The target is a DUF4242 domain-containing protein from Hyphomicrobiales, and the starting design is a nanobody of 118 residues. Every structure and outcome here is computed, and none is measured.

Target sequence, possibly a single domain of the protein: MASYYVVQSFTSGKSGTFPDTPIQAQSVDQARRLAQRLAAKKEMVIAFMRDGNPKTGDYGDPKLIFAYGKELPEELADMEKV

Starting nanobody: QVQLVESGGGLVQPGGSLRLSCAASGFTISDYVMIWVRQAPGKGPEWIAYIYDFIKLTRDDSTKGRFTISRDNAKNTLYLQMTSLKPEDTALYYCARPTDDGSGSYYRGPGTQVTVSS

Folding the sequences together gives this model.
């Protein structure tokens, strides 16, 4: 069993809100802390993870770690939360 | 090397539909943030849609439910489905991927022209 953890943030600019390069974290706690820190200065932040089997390449549904922003994707409401 | 090539643009009447394609090579499209950007004459670039992993976002203030981003991982190809096209959608449309160096820069393709006119 292996998991990956991602923090995606979005920055406001003159031409609108732009996605930042996603950050891969090493744990739920690390992803949550980074996302919370980014939420203080970013337009939107979404942190999520997937569990999977690297031998088969099969990964499960995404799980939500943290979300912040005005217009979050509606898919987040139905996600399992960790 | 990263290469992105857009296609599917053209001349279309108002109310029409187009599907733009972005063929990617040199990287696996599902591993990266991908965006569609448009640039109308005399204006700055405007991002339209974003996809990363399960997350899809469309810029609602200018495209309000008319544009949908998707990808086909087996073909390593990104798509933009456009419906109910309006003259203000006339622009050069291109796909882009972040450079991963923290600069906020993107690799992009040469773009495909979409012209919405009677």
């Amino acid at each position: 069993m292996a998991s990956y953890y991602v923090v995606q943030s979005f920055t406001s600019g003159k031409s609108g809100t732009f996605p930042d390069t996603p950050i891969q974290a090493q744990s739920v706690d690390q992803a949550r802390r980074l996302a919370q820190r980014l939420a203080a200065k970013k337009e939107m932040v979404i942190a999520f993870m997937r569990d999977g089997n690297p031998k088969t390449g099969d990964y499960g549904d995404p799980k939500l770690i943290f979300a912040y922003g005005k217009e979050l994707p509606e898919e987040l409401a139905d996600m399992e939360k960790v | 090397q990263v290469q992105l090539v857009e296609s599917g643009g053209g001349l279309v009447q108002p109310g029409g539909s187009l599907r733009l394609s972005c063929a990617a090579s040199g990287f696996t499209i599902s591993d990266y943030v991908m965006i569609w950007v448009r640039q109308a004459p005399g204006k700055g670039p405007e991002w339209i849609a974003y996809i990363y992993d399960f997350i899809k976002l469309t810029r609602d203030d200018s495209t309000k439910g008319r544009f949908t981003i998707s990808r086909d991982n087996a073909k390593n190809t990104l798509y933009l489905q456009m419906t109910s096209l309006k003259p203000e959608d006339t622009a050069l449309y291109y796909c882009a991927r972040p450079t991963d160096d923290g600069s906020g820069s993107y690799y992009r393709g040469p773009g495909t022209q979409v012209t919405v006119s009677s």

Residues are numbered sequentially along each chain, without an antibody numbering scheme. The nanobody meets the target mostly through CDR2, which lies across strand residues including the target's V6, Q8, F10 and F48. The binder's V33 in CDR1, W47 in the framework and Y106 in CDR3 touch the target's stretch from T17 to P22.

Problem 1. The binder's D100, in CDR3, has no steady contact with the target. How would D100L change engagement?

Solution. Predicted engagement is about the same. L100 rests against the target's P19 and T21, and its backbone hydrogen-bonds to T21, but these contacts seem to add little. D100 stays.

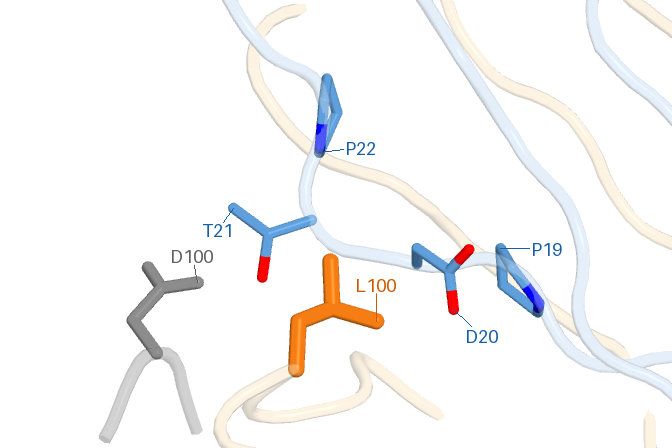
D100L near target P19, D20, T21 and P22, with the old binder laid onto the new pose, the old side chain gray, the new one orange and target residues blue. These views use one predicted model apiece and draw its polar contacts as dashes; the text goes by what most predictions agree on, which may be fewer bonds.

Problem 2. The binder's D53, in CDR2, hydrogen-bonds to the target's Y4, touches F48 and forms a salt bridge with R50. Imagine a version that differs only by D53W. How would its affinity compare?

Solution. Predicted affinity is higher, making this the best design so far. W53 lies against the target's Y4, V6 and Q24, and the pose shifts. The binder's I35 now reaches target P19, and its V37 and P45 reach F18, while its F54 and I55 lose some hydrophobic contacts. The broad ring and the new seating probably outweigh the lost polar bonds.

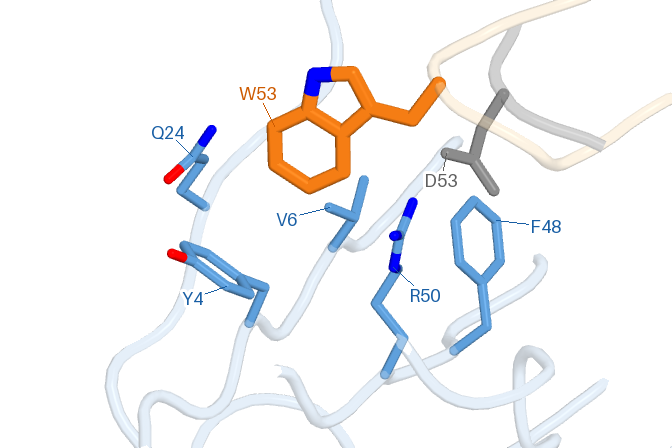
D53W with target Y4, V6, Q24, F48 and R50.

Problem 3. The binder's Y50, in CDR2, hydrogen-bonds to the target's Q8 and presses against Q8 and P19. Is binding impaired by Y50R?

Solution. Yes, predicted binding is greatly impaired, and no reliable pose emerges. A flexible, charged arginine is probably a poor substitute for a flat ring carrying a hydroxyl. Y50 stays.

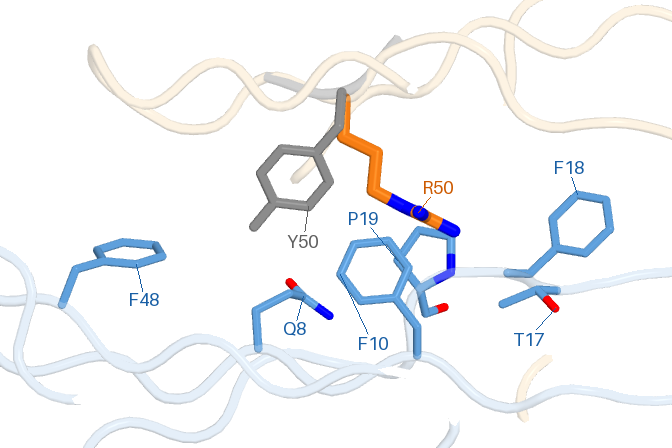
Y50R laid onto the earlier design's pose, with target Q8, F10, P19 and F48.

Problem 4. Y50A cuts the same binder tyrosine, which meets the target's Q8 and P19, down to a methyl group. Is binding diminished in this variant?

Solution. Yes, it is predicted to fall sharply, and the change is dropped. The binder cannot be placed with confidence. Alanine offers neither the ring's surface nor its hydrogen bond, and either loss could be responsible.

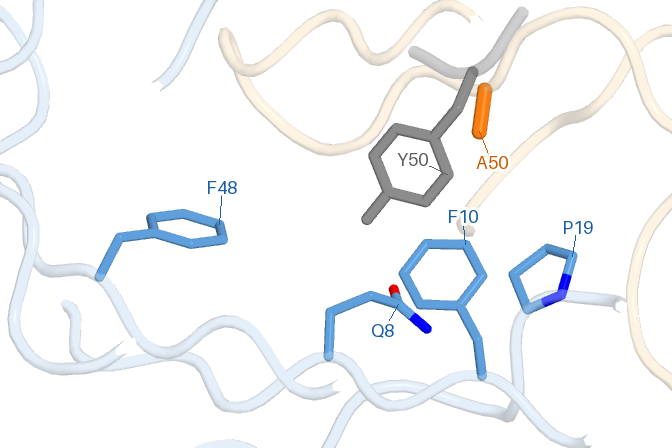
Y50A with target Q8, F10, P19 and F48.

Problem 5. The binder's Y106, in CDR3, leans on the target's F18 and P19 and hydrogen-bonds to the P19 backbone. How would Y106F change engagement?

Solution. It leaves modelled engagement roughly unchanged. F106 keeps both ring contacts without the hydrogen bond, which suggests that the hydroxyl contributes little. Y106 is retained.

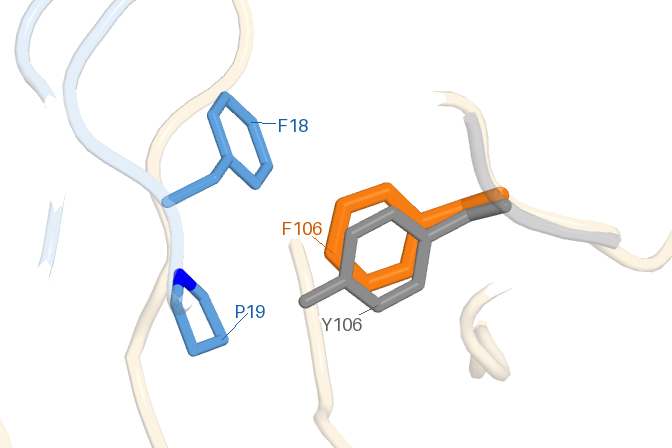
Y106F with target F18 and P19.

Problem 6. Imagine a binder that differs from the best design so far only by Y50E, putting an acid in place of the ring against the target's Q8 and P19. How would its affinity compare?

Solution. Predicted affinity is far lower, with no trustworthy pose, so Y50 stays. Glutamate could in principle hydrogen-bond to glutamine, but like arginine and alanine it lacks a ring. Together the three changes suggest that this site needs aromatic packing, perhaps along with the precisely placed hydroxyl.

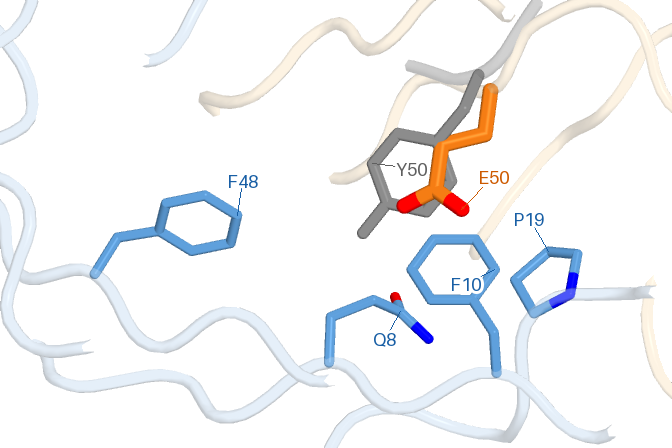
Y50E with target Q8, F10, P19 and F48.

Problem 7. The binder's I55, in CDR2, sits among the target's F48, P62 and M79. Is binding impaired by I55A?

Solution. Yes, the prediction is severe impairment. A55 reaches only F48, and the binder's D100 loses a hydrogen bond to target T21. A methyl group is probably too small to cover this hydrophobic patch. The change is discarded.

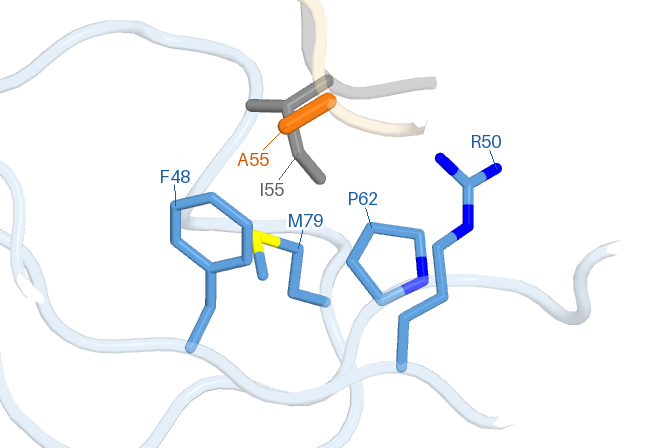
I55A with target F48, R50, P62 and M79.

Problem 8. The binder's P98, in CDR3, makes no consistent contact with the target. Is binding diminished in the P98D variant?

Solution. No; predicted binding is enhanced, and P98D is carried forward with D53W. D98 touches and hydrogen-bonds to the target's T21. The backbone of the binder's G102 also bonds to T21, while D100 gives up its own bond there. Aspartate is a good acceptor for a threonine hydroxyl, and removing proline may also let the loop settle.

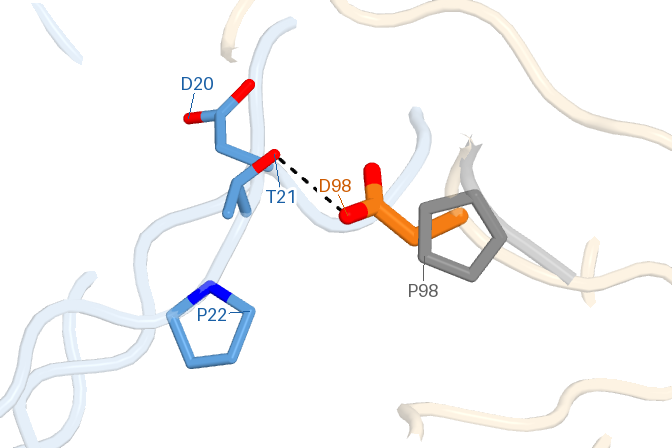
P98D with target D20, T21 and P22.

Problem 9. In CDR2, the binder's F54 rests on the target's R50, and its I55 contacts F48, P62 and M79. How would F54G and I55V together change engagement?

Solution. They strengthen predicted engagement, and both join the best design so far. G54 only grazes the target's R50 and P62, while V55 keeps F48 and P62. The binder's W53 gains a backbone hydrogen bond to target R50 and a contact with Y59, and its L57 reaches target L76. Less bulk may let the loop sit closer, though neither change can be credited alone.

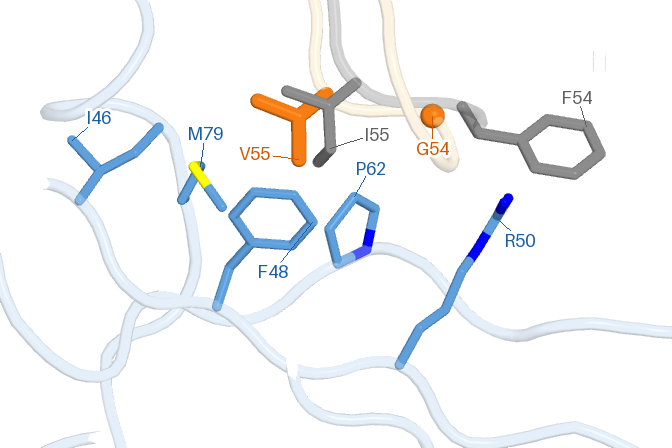
F54G and I55V with target I46, F48, R50, P62 and M79.

Problem 10. The binder's V33, in CDR1, touches the target's P22. Imagine a version that differs only by V33I. How would its affinity compare?

Solution. Computed affinity is lower, so V33 stays. I33 still touches P22, and the binder's D60 is no longer near the like-charged target E75, which should, if anything, help. The contacts do not explain this result.

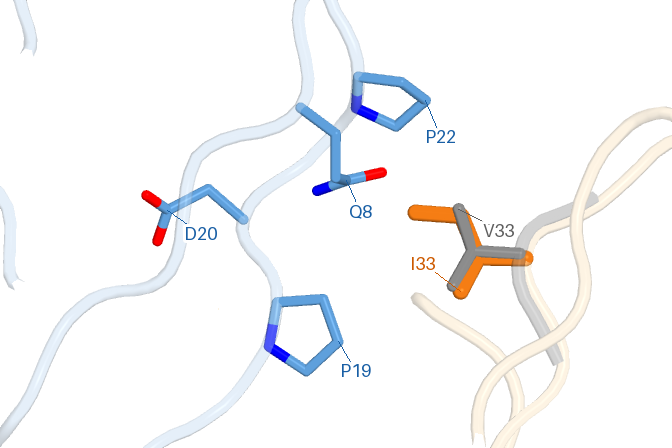
V33I with target Q8, P19, D20 and P22.

Problem 11. The binder's Y52, in CDR2, lies against the target's V6 and P22. Is binding impaired by Y52V?

Solution. Yes, modelled binding is heavily impaired. V52 loses both contacts and merely brushes the target's F48. The binder's W53 picks up V6, but its L57 loses target L76 and its Y106 no longer packs against P19. Valine seems unable to span the surface that the ring covers, and Y52 stays.

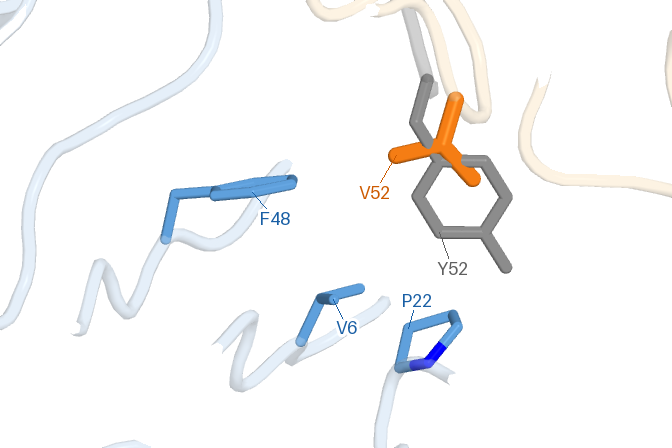
Y52V with target V6, P22 and F48.

Problem 12. Y52L puts a longer aliphatic side chain in place of that same binder ring on the target's V6 and P22. Is binding diminished in this variant?

Solution. Yes, it is predicted to be much weaker, and the change is dropped. L52 contacts the target's V6 and F48 but misses P22. The binder's W47 and W53 gain contacts with target P19 and V6 respectively, while its D60 loses its hold on E74. Both replacements miss P22, so tyrosine's reach and flat shape probably matter more than hydrophobicity alone.

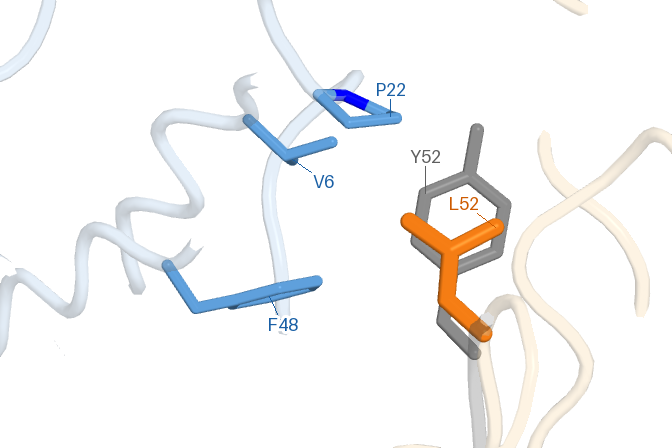
Y52L with target V6, P22 and F48.

Problem 13. The binder's D100 now only skims the target's T21. How would D100E change engagement?

Solution. Predicted engagement is essentially unchanged, and D100 stays. The longer E100 rests on T21, and the binder's D98 gains a hydrogen bond to the T21 backbone. As with leucine, extra contact from this position appears to count for little.

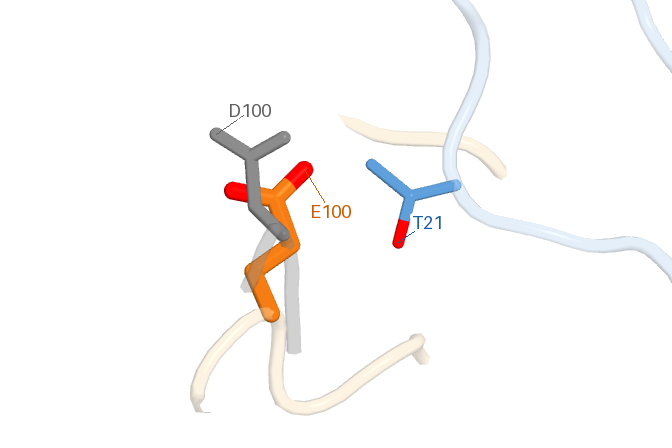
D100E with target T21.

Problem 14. The binder's G54 makes only glancing contact with the target's R50 and P62. Imagine a version that differs only by G54W. How would its affinity compare?

Solution. Expected affinity is far lower, so G54 stays. W54 contacts the target's R50, Y59 and P62. Its neighbour W53 gains target V6 but loses Y59 and the backbone hydrogen bond to R50. The new ring probably displaces interactions worth more than those it adds.

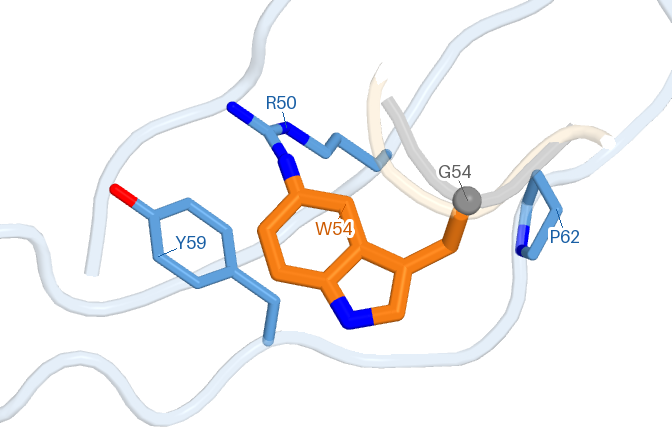
G54W with target R50, Y59 and P62.

Problem 15. The binder's L57, in CDR2, nestles among the target's I46, P73 and L76. Is binding impaired by L57R?

Solution. Yes, predicted binding is greatly impaired, and the pose becomes uncertain. Although the target has glutamates nearby, leucine's immediate partners are nonpolar, and burying a charge among them is likely to be costly. L57 is retained.

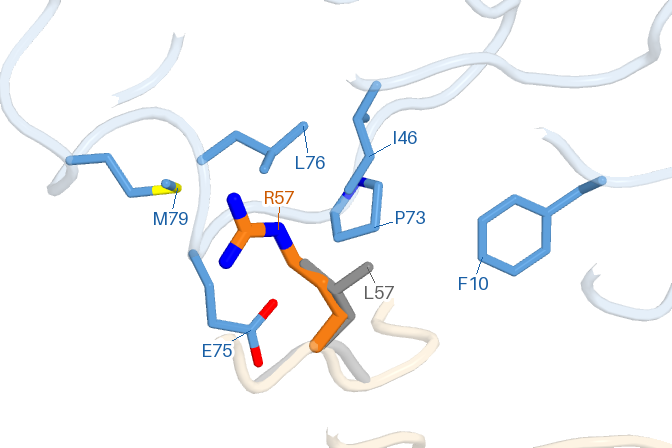
L57R laid onto the earlier design's pose, with target I46, P73, E75 and L76.

Problem 16. G54V adds a small branched side chain where the binder's glycine lightly brushes the target's R50 and P62. Is binding diminished in this variant?

Solution. Yes, predicted binding is diminished, though less than with tryptophan, and G54 stays. V54 contacts the target's P62, and the binder's Y52 gains a hydrogen bond to Q24. The binder's W53 again trades target Y59 and the R50 hydrogen bond for V6. Glycine's small size or backbone freedom probably permits the better placement of W53.

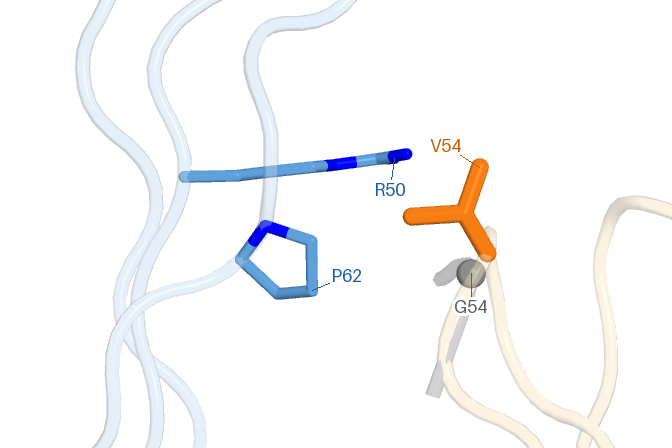
G54V with target R50 and P62.

The best design overall comes from trial 9 and carries D53W, F54G, I55V and P98D. It is predicted to bind far better than the starting design, and its interface is modelled with confidence.

Final nanobody: QVQLVESGGGLVQPGGSLRLSCAASGFTISDYVMIWVRQAPGKGPEWIAYIYWGVKLTRDDSTKGRFTISRDNAKNTLYLQMTSLKPEDTALYYCARDTDDGSGSYYRGPGTQVTVSS

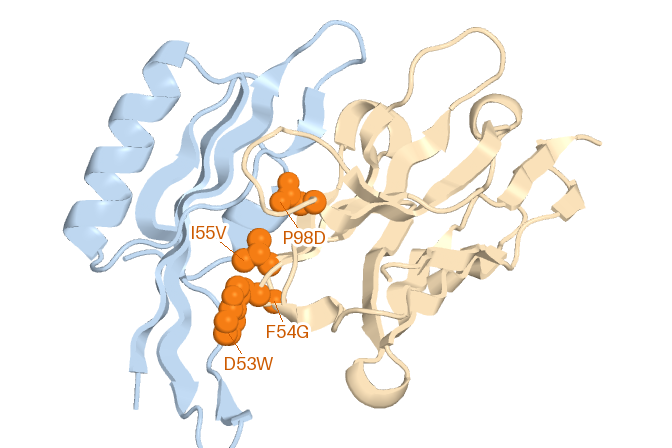
The whole final complex, with the target pale blue, the binder pale orange and the side chains that differ from the start as orange spheres.

The predictions favor a binder whose CDR2 lays aromatic rings across the target's strands: tyrosine at 50 against Q8, F10 and P19, tyrosine at 52 across V6 and P22, and tryptophan at 53 against Y4, F48, R50 and Y59. Beside these they favor glycine at 54, a branched hydrophobic residue such as valine at 55 for the target's F48 and P62, and leucine at 57 for its I46, P73 and L76. In CDR3, aspartate at 98 supplies a polar partner for target T21, while binder position 100 tolerates leucine or glutamate and 106 can do without its hydroxyl.

On the binder, the predictions argue against replacing the rings at 50 and 52 with nonaromatic side chains, adding bulk at 54 or 33, trimming 55 to alanine and putting arginine at 57. A new contact is a poor guide by itself, so check what each change costs the residues around it.